Mutations in a nanobody designed against an HTH asnC-type domain-containing protein

The target is a bacterial HTH asnC-type domain-containing protein: MDIFDARLLNALQSRARATAEELSALVGLSPDACRKRVARLRASGLIEAEIAILDPARAGRGLMLIVEVTLQNERKRDLDRFKSAMQAAPEVMQCYYVTGNADFILMISARDMAEYEAFTRRHFFAEDNVLRFRTSAVMDRVKTGFAIPVEGD

The binder starts as this nanobody, numbered sequentially rather than by an antibody scheme: EVQLVESGGGLVKPGGSLRLSCAASGRTSSIQEMAWFRQAPGKEREFVSAIDLFGLTYYADSVKGRFTISRDNAKNSLYLQMNSLRAEDTAVYYCAASPWVPKKFLAGEFDYWGQGTLVTVSS

This is the structural model for those sequences.
């Protein structure tokens, strides 16, 4: 990855719909060189996805929760079952299998506590292998996003 | 750390009522669940009632309909209203708290405990 690919990737992580002309001005390549490099970066799979990021409050799901979950059994079958359930649950924005005192950390969006309570009934209380969980309500979204700083060789 | 202090125990005749209180202090913002347990002489500590972070209440079958748990978050206090008391309700009652919401209400799932308050139901 050269310095120009890195500059393009950093620009696209905040301005995914930037035109080749806008990218040209930002990275110091011609518009055609930007187009060619961006097409290659997309085709390579390095750009994993291009998605809209919504404001949770304006989307009506402003209750943001960080949830730690501990399982009773951590055999591969048990982990895969929990992972699949979290992957399918639309309330779950992110789910990480982690080291430490909990097994999983979830980022959850909900309309209100009633919706979150219903989520816990379906996914935690109804599941025999969930031992316990801990909920932290997000009071301020100080910095959120998917940006990864990229440096050229 | 969380400290829990129970009060309100005493001697009461069958059919009577008592109200237990539990005052929580310290890092109370870390509490996700509070519960009452009890231990009769010669028996294991058993679950009585719990209230979760959503305000939902849970009761052991033996006390359902007679006992009411409540929580005052502003005062960091937990209450147990005990009505229609029976001799088998005689026990030391314990307030418990956890930084977790446990799926099962087992004594081992609670990190913080009070010293207990004795309730005696006797003619």

All structures and binding effects here are computed predictions that experiments would have to confirm.

The first variant makes the binder mutations Q32M, D52P and Y58V. In CDR1, Q32 rests against target R134 and T135 and hydrogen-bonds to the latter's backbone. In CDR2, D52 has no stable contact and Y58 grazes target F125. Given these mutations, the variant is expected to fall far short of the starting design in binding. It has no reliable bound structure. Methionine cannot replace glutamine's hydrogen bond and proline may distort the loop, but their effects cannot be separated. The start remains the working design.

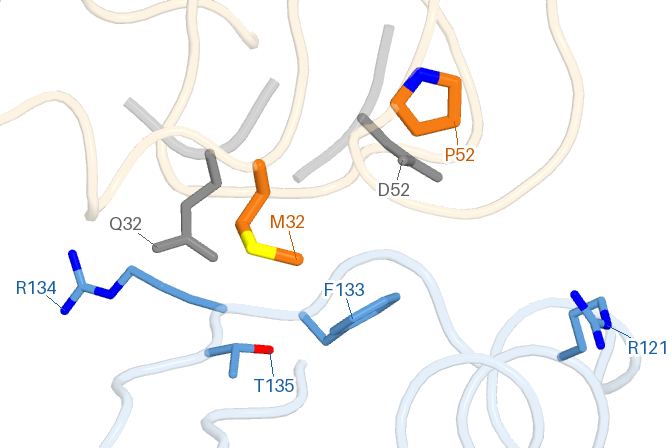
Q32M and D52P near target R121, F133, R134 and T135, with old side chains gray, new ones orange and target residues blue. The close-ups each come from a single predicted structure, whose polar contacts are dashed; the description keeps to bonds found in a majority of the models.

The next variant combines F54H, W100Y and K103E. Binder F54, in CDR2, lies on the target's helical M113, Y116, E117 and T120. In CDR3, W100 covers target strand residues E68, R132, F133 and R134, while K103 touches target F125 and hydrogen-bonds to the backbone at E127 and L131. For predicted binding, the combination is highly detrimental. The nanobody can no longer be placed with confidence, perhaps because two aromatic contacts shrink while a charge reverses.

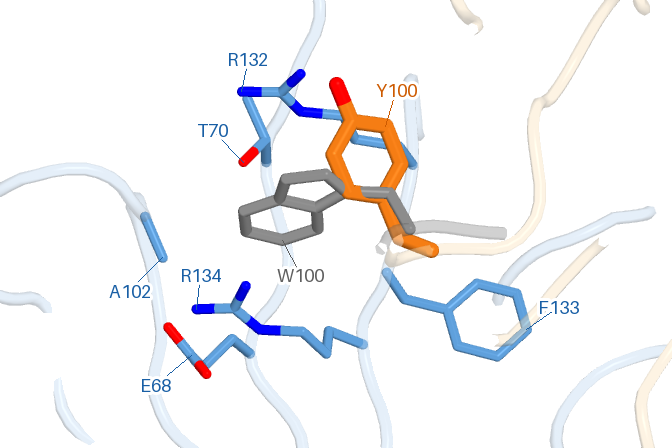
W100Y, overlaid on the earlier design's pose, near target E68, R132, F133 and R134.

Q32H and W100D change the two binder residues that lean on target R134. In the calculations, the pair appears to compromise binding severely. No dependable pose emerges. Aspartate might seem a good partner for the target's arginines, but it gives up tryptophan's broad surface and could be repelled by target E68.

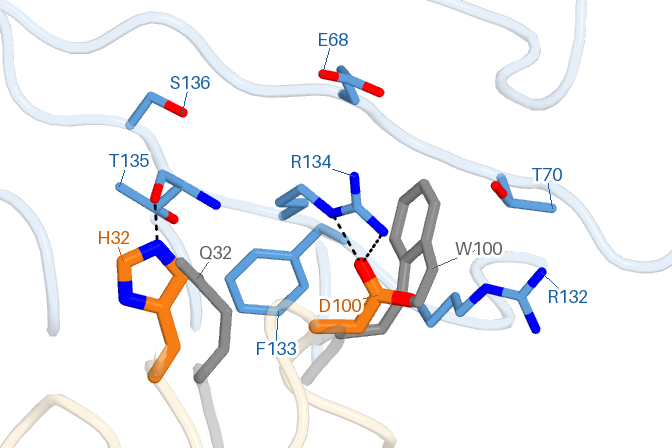
W100D and Q32H near target E68, R132, R134 and T135.

L53M alters a CDR2 leucine that only brushes target T135. Its predicted effect on binding, judged against the working design, is a large improvement. Binder M53 now packs against that threonine, probably because its longer, unbranched side chain reaches a surface that leucine cannot. As the only mutation, it earns the credit, and it enters the working design.

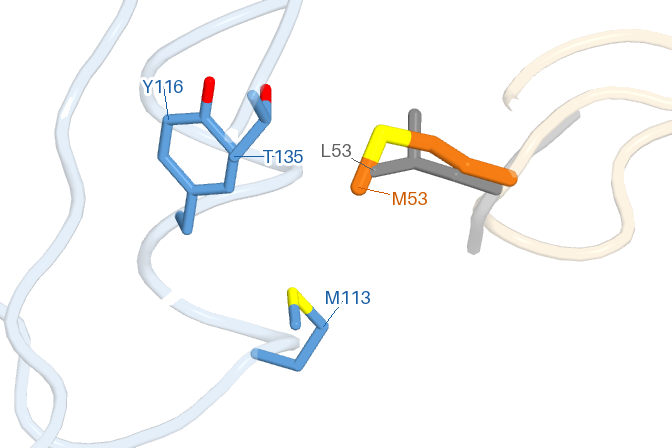
L53M near target M113, Y116 and T135.

M53N, F54M and K104S replace the methionine on target T135, the ring on the target helix, and a CDR3 lysine that grazes target Q72. It would seem that they leave predicted affinity much lower. Binder N53 trades packing for a hydrogen bond to the target T135 backbone, M54 keeps only target M113 and Y116, and S104 has no lasting contact. The new bond probably cannot repay the lost packing.

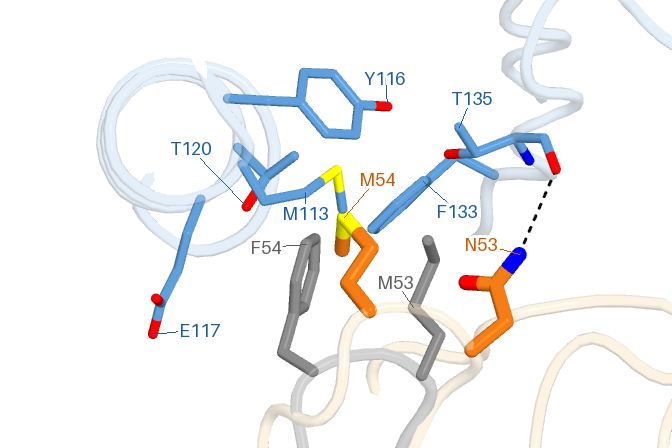
F54M and M53N near target M113, Y116, E117, T120 and T135.

L56R changes a CDR2 residue now only skimming target E117 and R121, and P99D a CDR3 residue skimming target R134. Given both, the variant is expected to surpass the working design in binding. Binder R56 forms a salt bridge with target E117 and lies against F125, despite the like charge of target R121 nearby. Binder F54 also gains target F133, while D99 stays marginal. The contacts suggest that the arginine matters more, though it is not tested alone. Both mutations are carried forward.

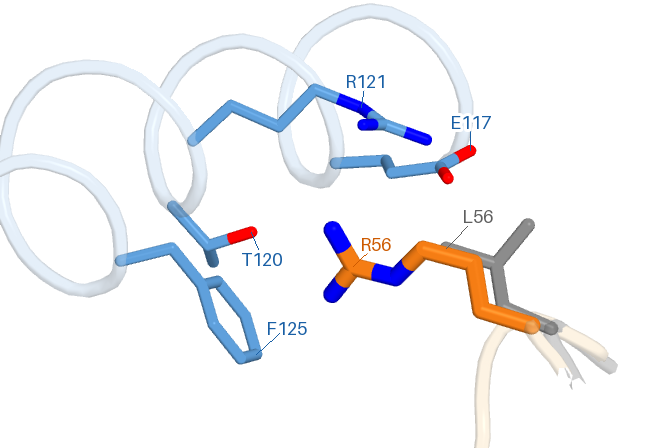
L56R near target E117, T120, R121 and F125.

M53I, R56L and W100Y alter the binder's contacts with target T135, with E117 and F125, and with the strand patch around R132, respectively. For modelled binding, the set is strongly detrimental. Binder I53 still meets target T135, but L56 touches target E117 without a salt bridge, Y100 misses target E68, and F54 loses target F133. Several modest losses may add up, even though two of the substitutions look conservative.

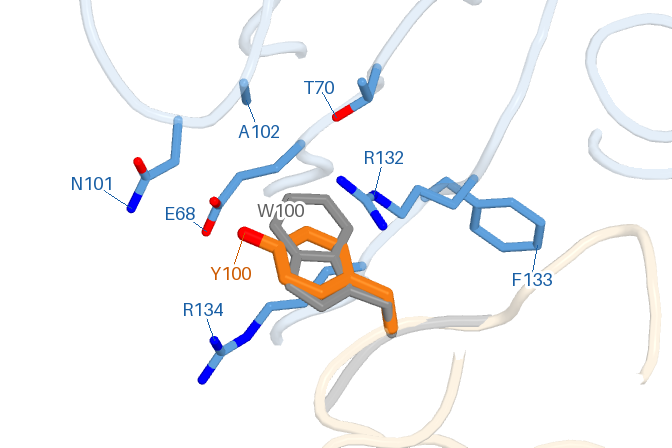
W100Y near target E68, T70, R132, F133 and R134.

Next come Q32W, R56W and K103N. Binder Q32 holds target R134 and T135, and R56 pairs with target E117. Binder K103 now hydrogen-bonds to the target backbone at F124, E127, V130 and L131 and lies along F125 and L131. These mutations appear to weaken computed binding greatly. Binder W32 loses steady contact, W56 makes only a hydrogen bond to target E117, and N103 retains only target L131, probably being too short to reach further. A new salt bridge from binder D99 to target R134 does not appear to compensate.

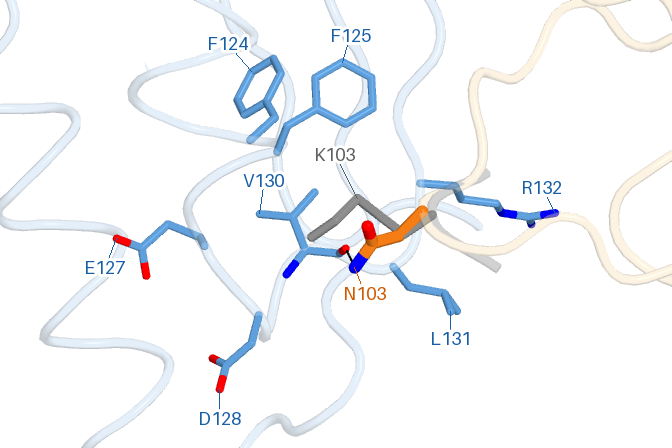
K103N near target F124, F125, E127, V130 and L131.

Q32E, M53Y and R56Y replace both binder residues on target T135 and the partner of target E117. Their predicted effect on binding, relative to the working design, is a large reduction. Without a trustworthy pose, contacts cannot explain it, though a rigid tyrosine may not fit where methionine does.

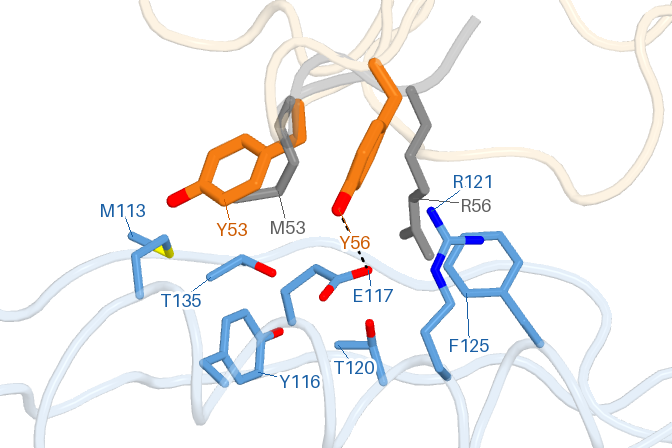
R56Y and M53Y near target M113, E117, R121, F125 and T135.

Q32S and R56L revisit the contacts with target T135 and E117, this time alongside V101N. In CDR3, V101 sits against target F125 and F133 and shares a main-chain hydrogen bond with the latter. It would seem that the trio leaves modelled affinity far lower. The bound arrangement is again uncertain. Putting a polar amide between two phenylalanines is plausibly costly, and serine may lack glutamine's reach.

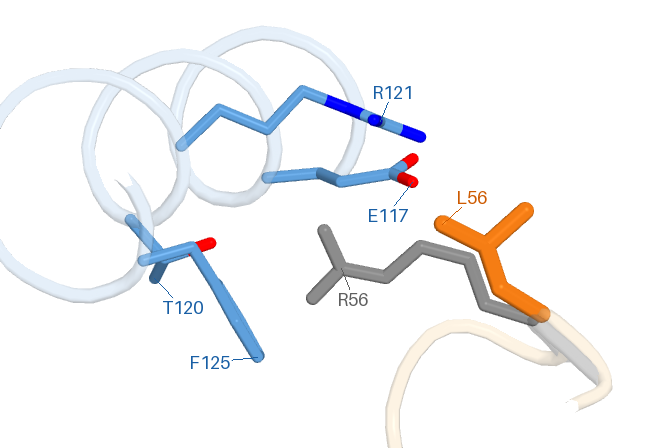
R56L, overlaid on the earlier design's pose, near target E117, T120, R121 and F125.

Q32D, R56D and Y58K change the charge at binder positions beside target T135, E117 and F125, respectively. Given these mutations, the variant is expected to bind less well than the working design. Binder D32 keeps the hydrogen bond to target T135 but loses its packing, and K58 makes no steady contact. Binder D56 bridges to target R121 while sitting near the like charge of target E117, and binder D99 bridges to target R134. Because the helix carries both charges, reversing position 56 probably just exchanges one attraction and repulsion for another.

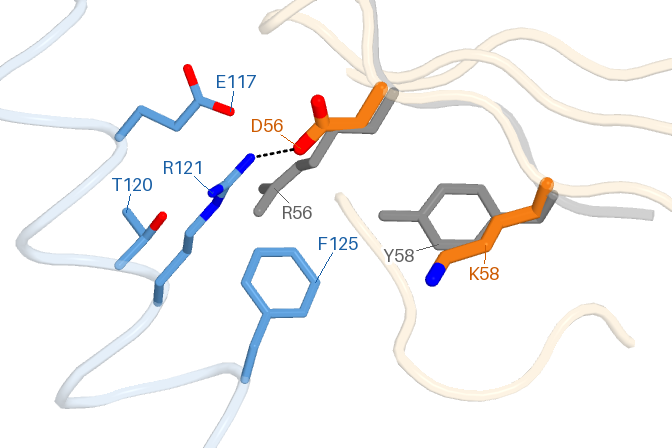
R56D and Y58K near target E117, T120, R121 and F125.

R56K and P102S replace the arginine on target E117 and F125 and a CDR3 proline in light contact with target L131 and R132. For predicted binding, the pair is about neutral, and the working design stays unchanged. Binder K56 merely grazes target R121, S102 touches as lightly as proline did, and K104 gains a hydrogen bond to target Q72. Either the salt bridge to target E117 matters less than it seemed, or other changes offset its loss.

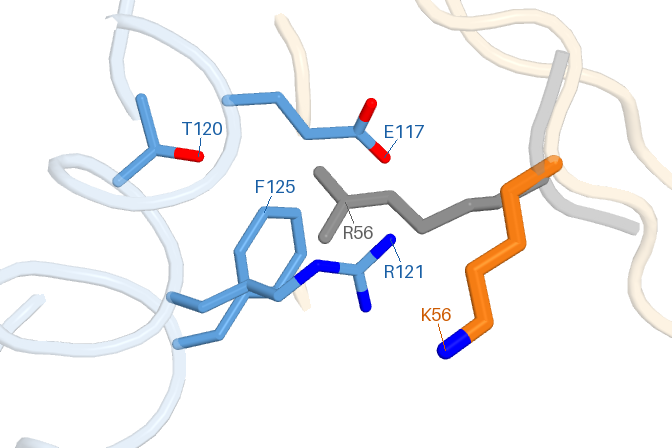
R56K near target E117, T120, R121 and F125.

F54Y adds a hydroxyl to the binder ring that nestles among target M113, Y116, E117, T120 and F133. In the predictions, it appears to compromise binding sharply. Binder Y54 hydrogen-bonds to target T135 but keeps only M113 and Y116 of its former partners, and binder Q32 stops packing against target T135. The ring probably shifts to satisfy its hydroxyl, so a single added oxygen can cost more in fit than its hydrogen bond returns.

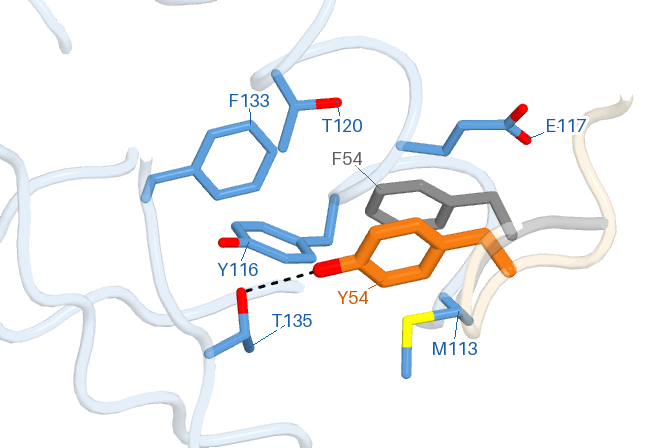
F54Y near target M113, Y116, E117, T120, F133 and T135.

D52N and Y58R change two binder residues at the fringe of target F125, while K103Q changes the lysine bonded to the target backbone at F124, E127 and V130. Their computed effect on binding, judged against the working design, is an improvement. Binder Q103 keeps those bonds and the contacts with target L131, though not the packing on F125, so the bonds need no positive charge. Binder N52 and R58 remain peripheral, and R56 loses its salt bridge and its packing on target F125. The contacts do not explain the gain. All three mutations join the working design.

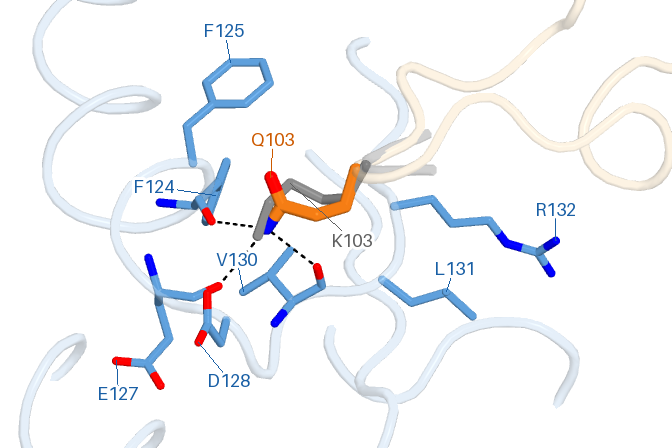
K103Q near target F124, F125, E127, V130 and L131.

D99W, W100Q and P102Y replace the tryptophan spanning target E68 and R132 to R134, along with two CDR3 neighbors that lightly touch the same strand. It would seem that they leave predicted affinity much lower. Binder W99 meets target R134 and Y102 meets target R132. Binder Q100 touches both arginines and hydrogen-bonds to target R132, but loses E68 and F133. Nearby aromatic rings apparently cannot stand in for one at position 100.

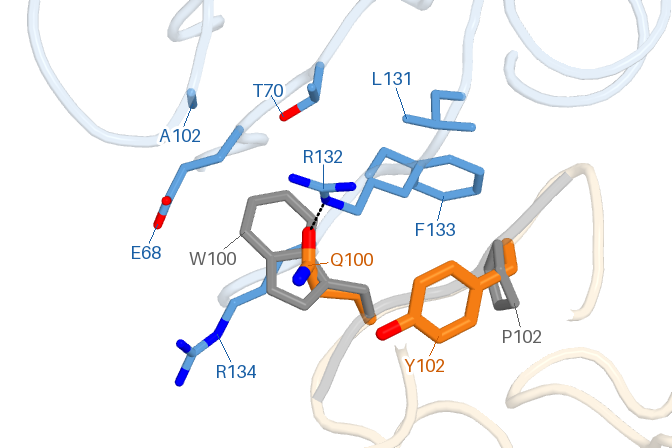
W100Q and P102Y near target E68, L131, R132, F133 and R134.

Q103M removes the binder amide that hydrogen-bonds to the target backbone at F124, E127 and V130. Given this mutation, the variant is expected to roughly equal the working design in binding, and it is not adopted. Binder M103 keeps the main-chain bond to target L131 and packs among F124, F125, V130, L131 and F133, while binder K104 gains a hydrogen bond to target Q72. Nonpolar packing seems to make up for the lost polar bonds.

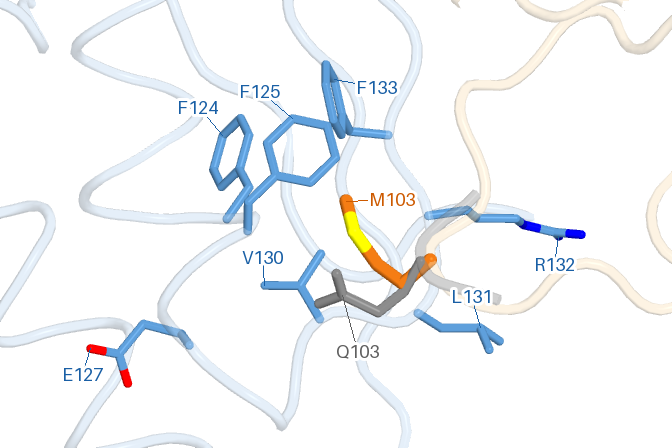
Q103M near target F124, F125, E127, V130, L131 and F133.

The best design overall carries D52N, L53M, L56R, Y58R, P99D and K103Q. Its interface is modelled with confidence, and it is predicted to bind far better than the start.

Its sequence is: EVQLVESGGGLVKPGGSLRLSCAASGRTSSIQEMAWFRQAPGKEREFVSAINMFGRTRYADSVKGRFTISRDNAKNSLYLQMNSLRAEDTAVYYCAASDWVPQKFLAGEFDYWGQGTLVTVSS

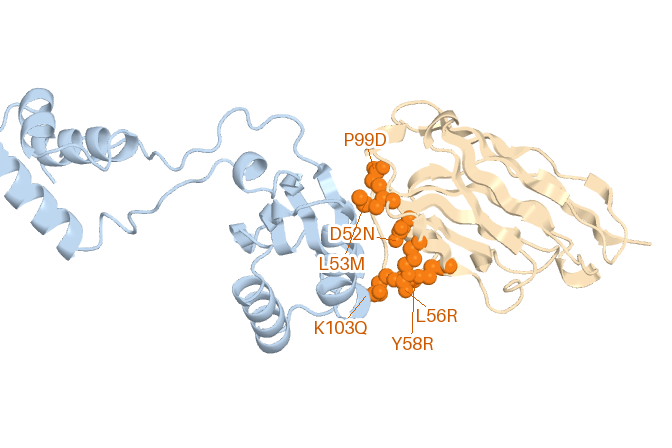
The final complex, with the target pale blue, the binder pale orange and side chains that differ from the start as orange spheres.

Against this target, the predictions favor close packing across the helix and adjoining strand, secured by hydrogen bonds to the target backbone. The clearest preferences, each isolated by a single mutation, are methionine over leucine at binder position 53, against target T135, and phenylalanine over tyrosine at binder position 54, against the helix. Combined mutations also support keeping binder Q32 on target R134 and T135, the broad W100 ring across target E68 and R132 to R134, and the nonpolar V101 against target F125 and F133. Binder E109 adds a salt bridge to target R132, though no variant tests it.

Binder position 103 appears to want length, with either glutamine's hydrogen bonds or methionine's packing. Position 56 accepts arginine or, in the one pairing tried, lysine, and its salt bridge seems dispensable. The predictions disfavor shrinking the central aromatic residues or making them more polar, and generally disfavor giving up established packing for an extra hydrogen bond or charge pair.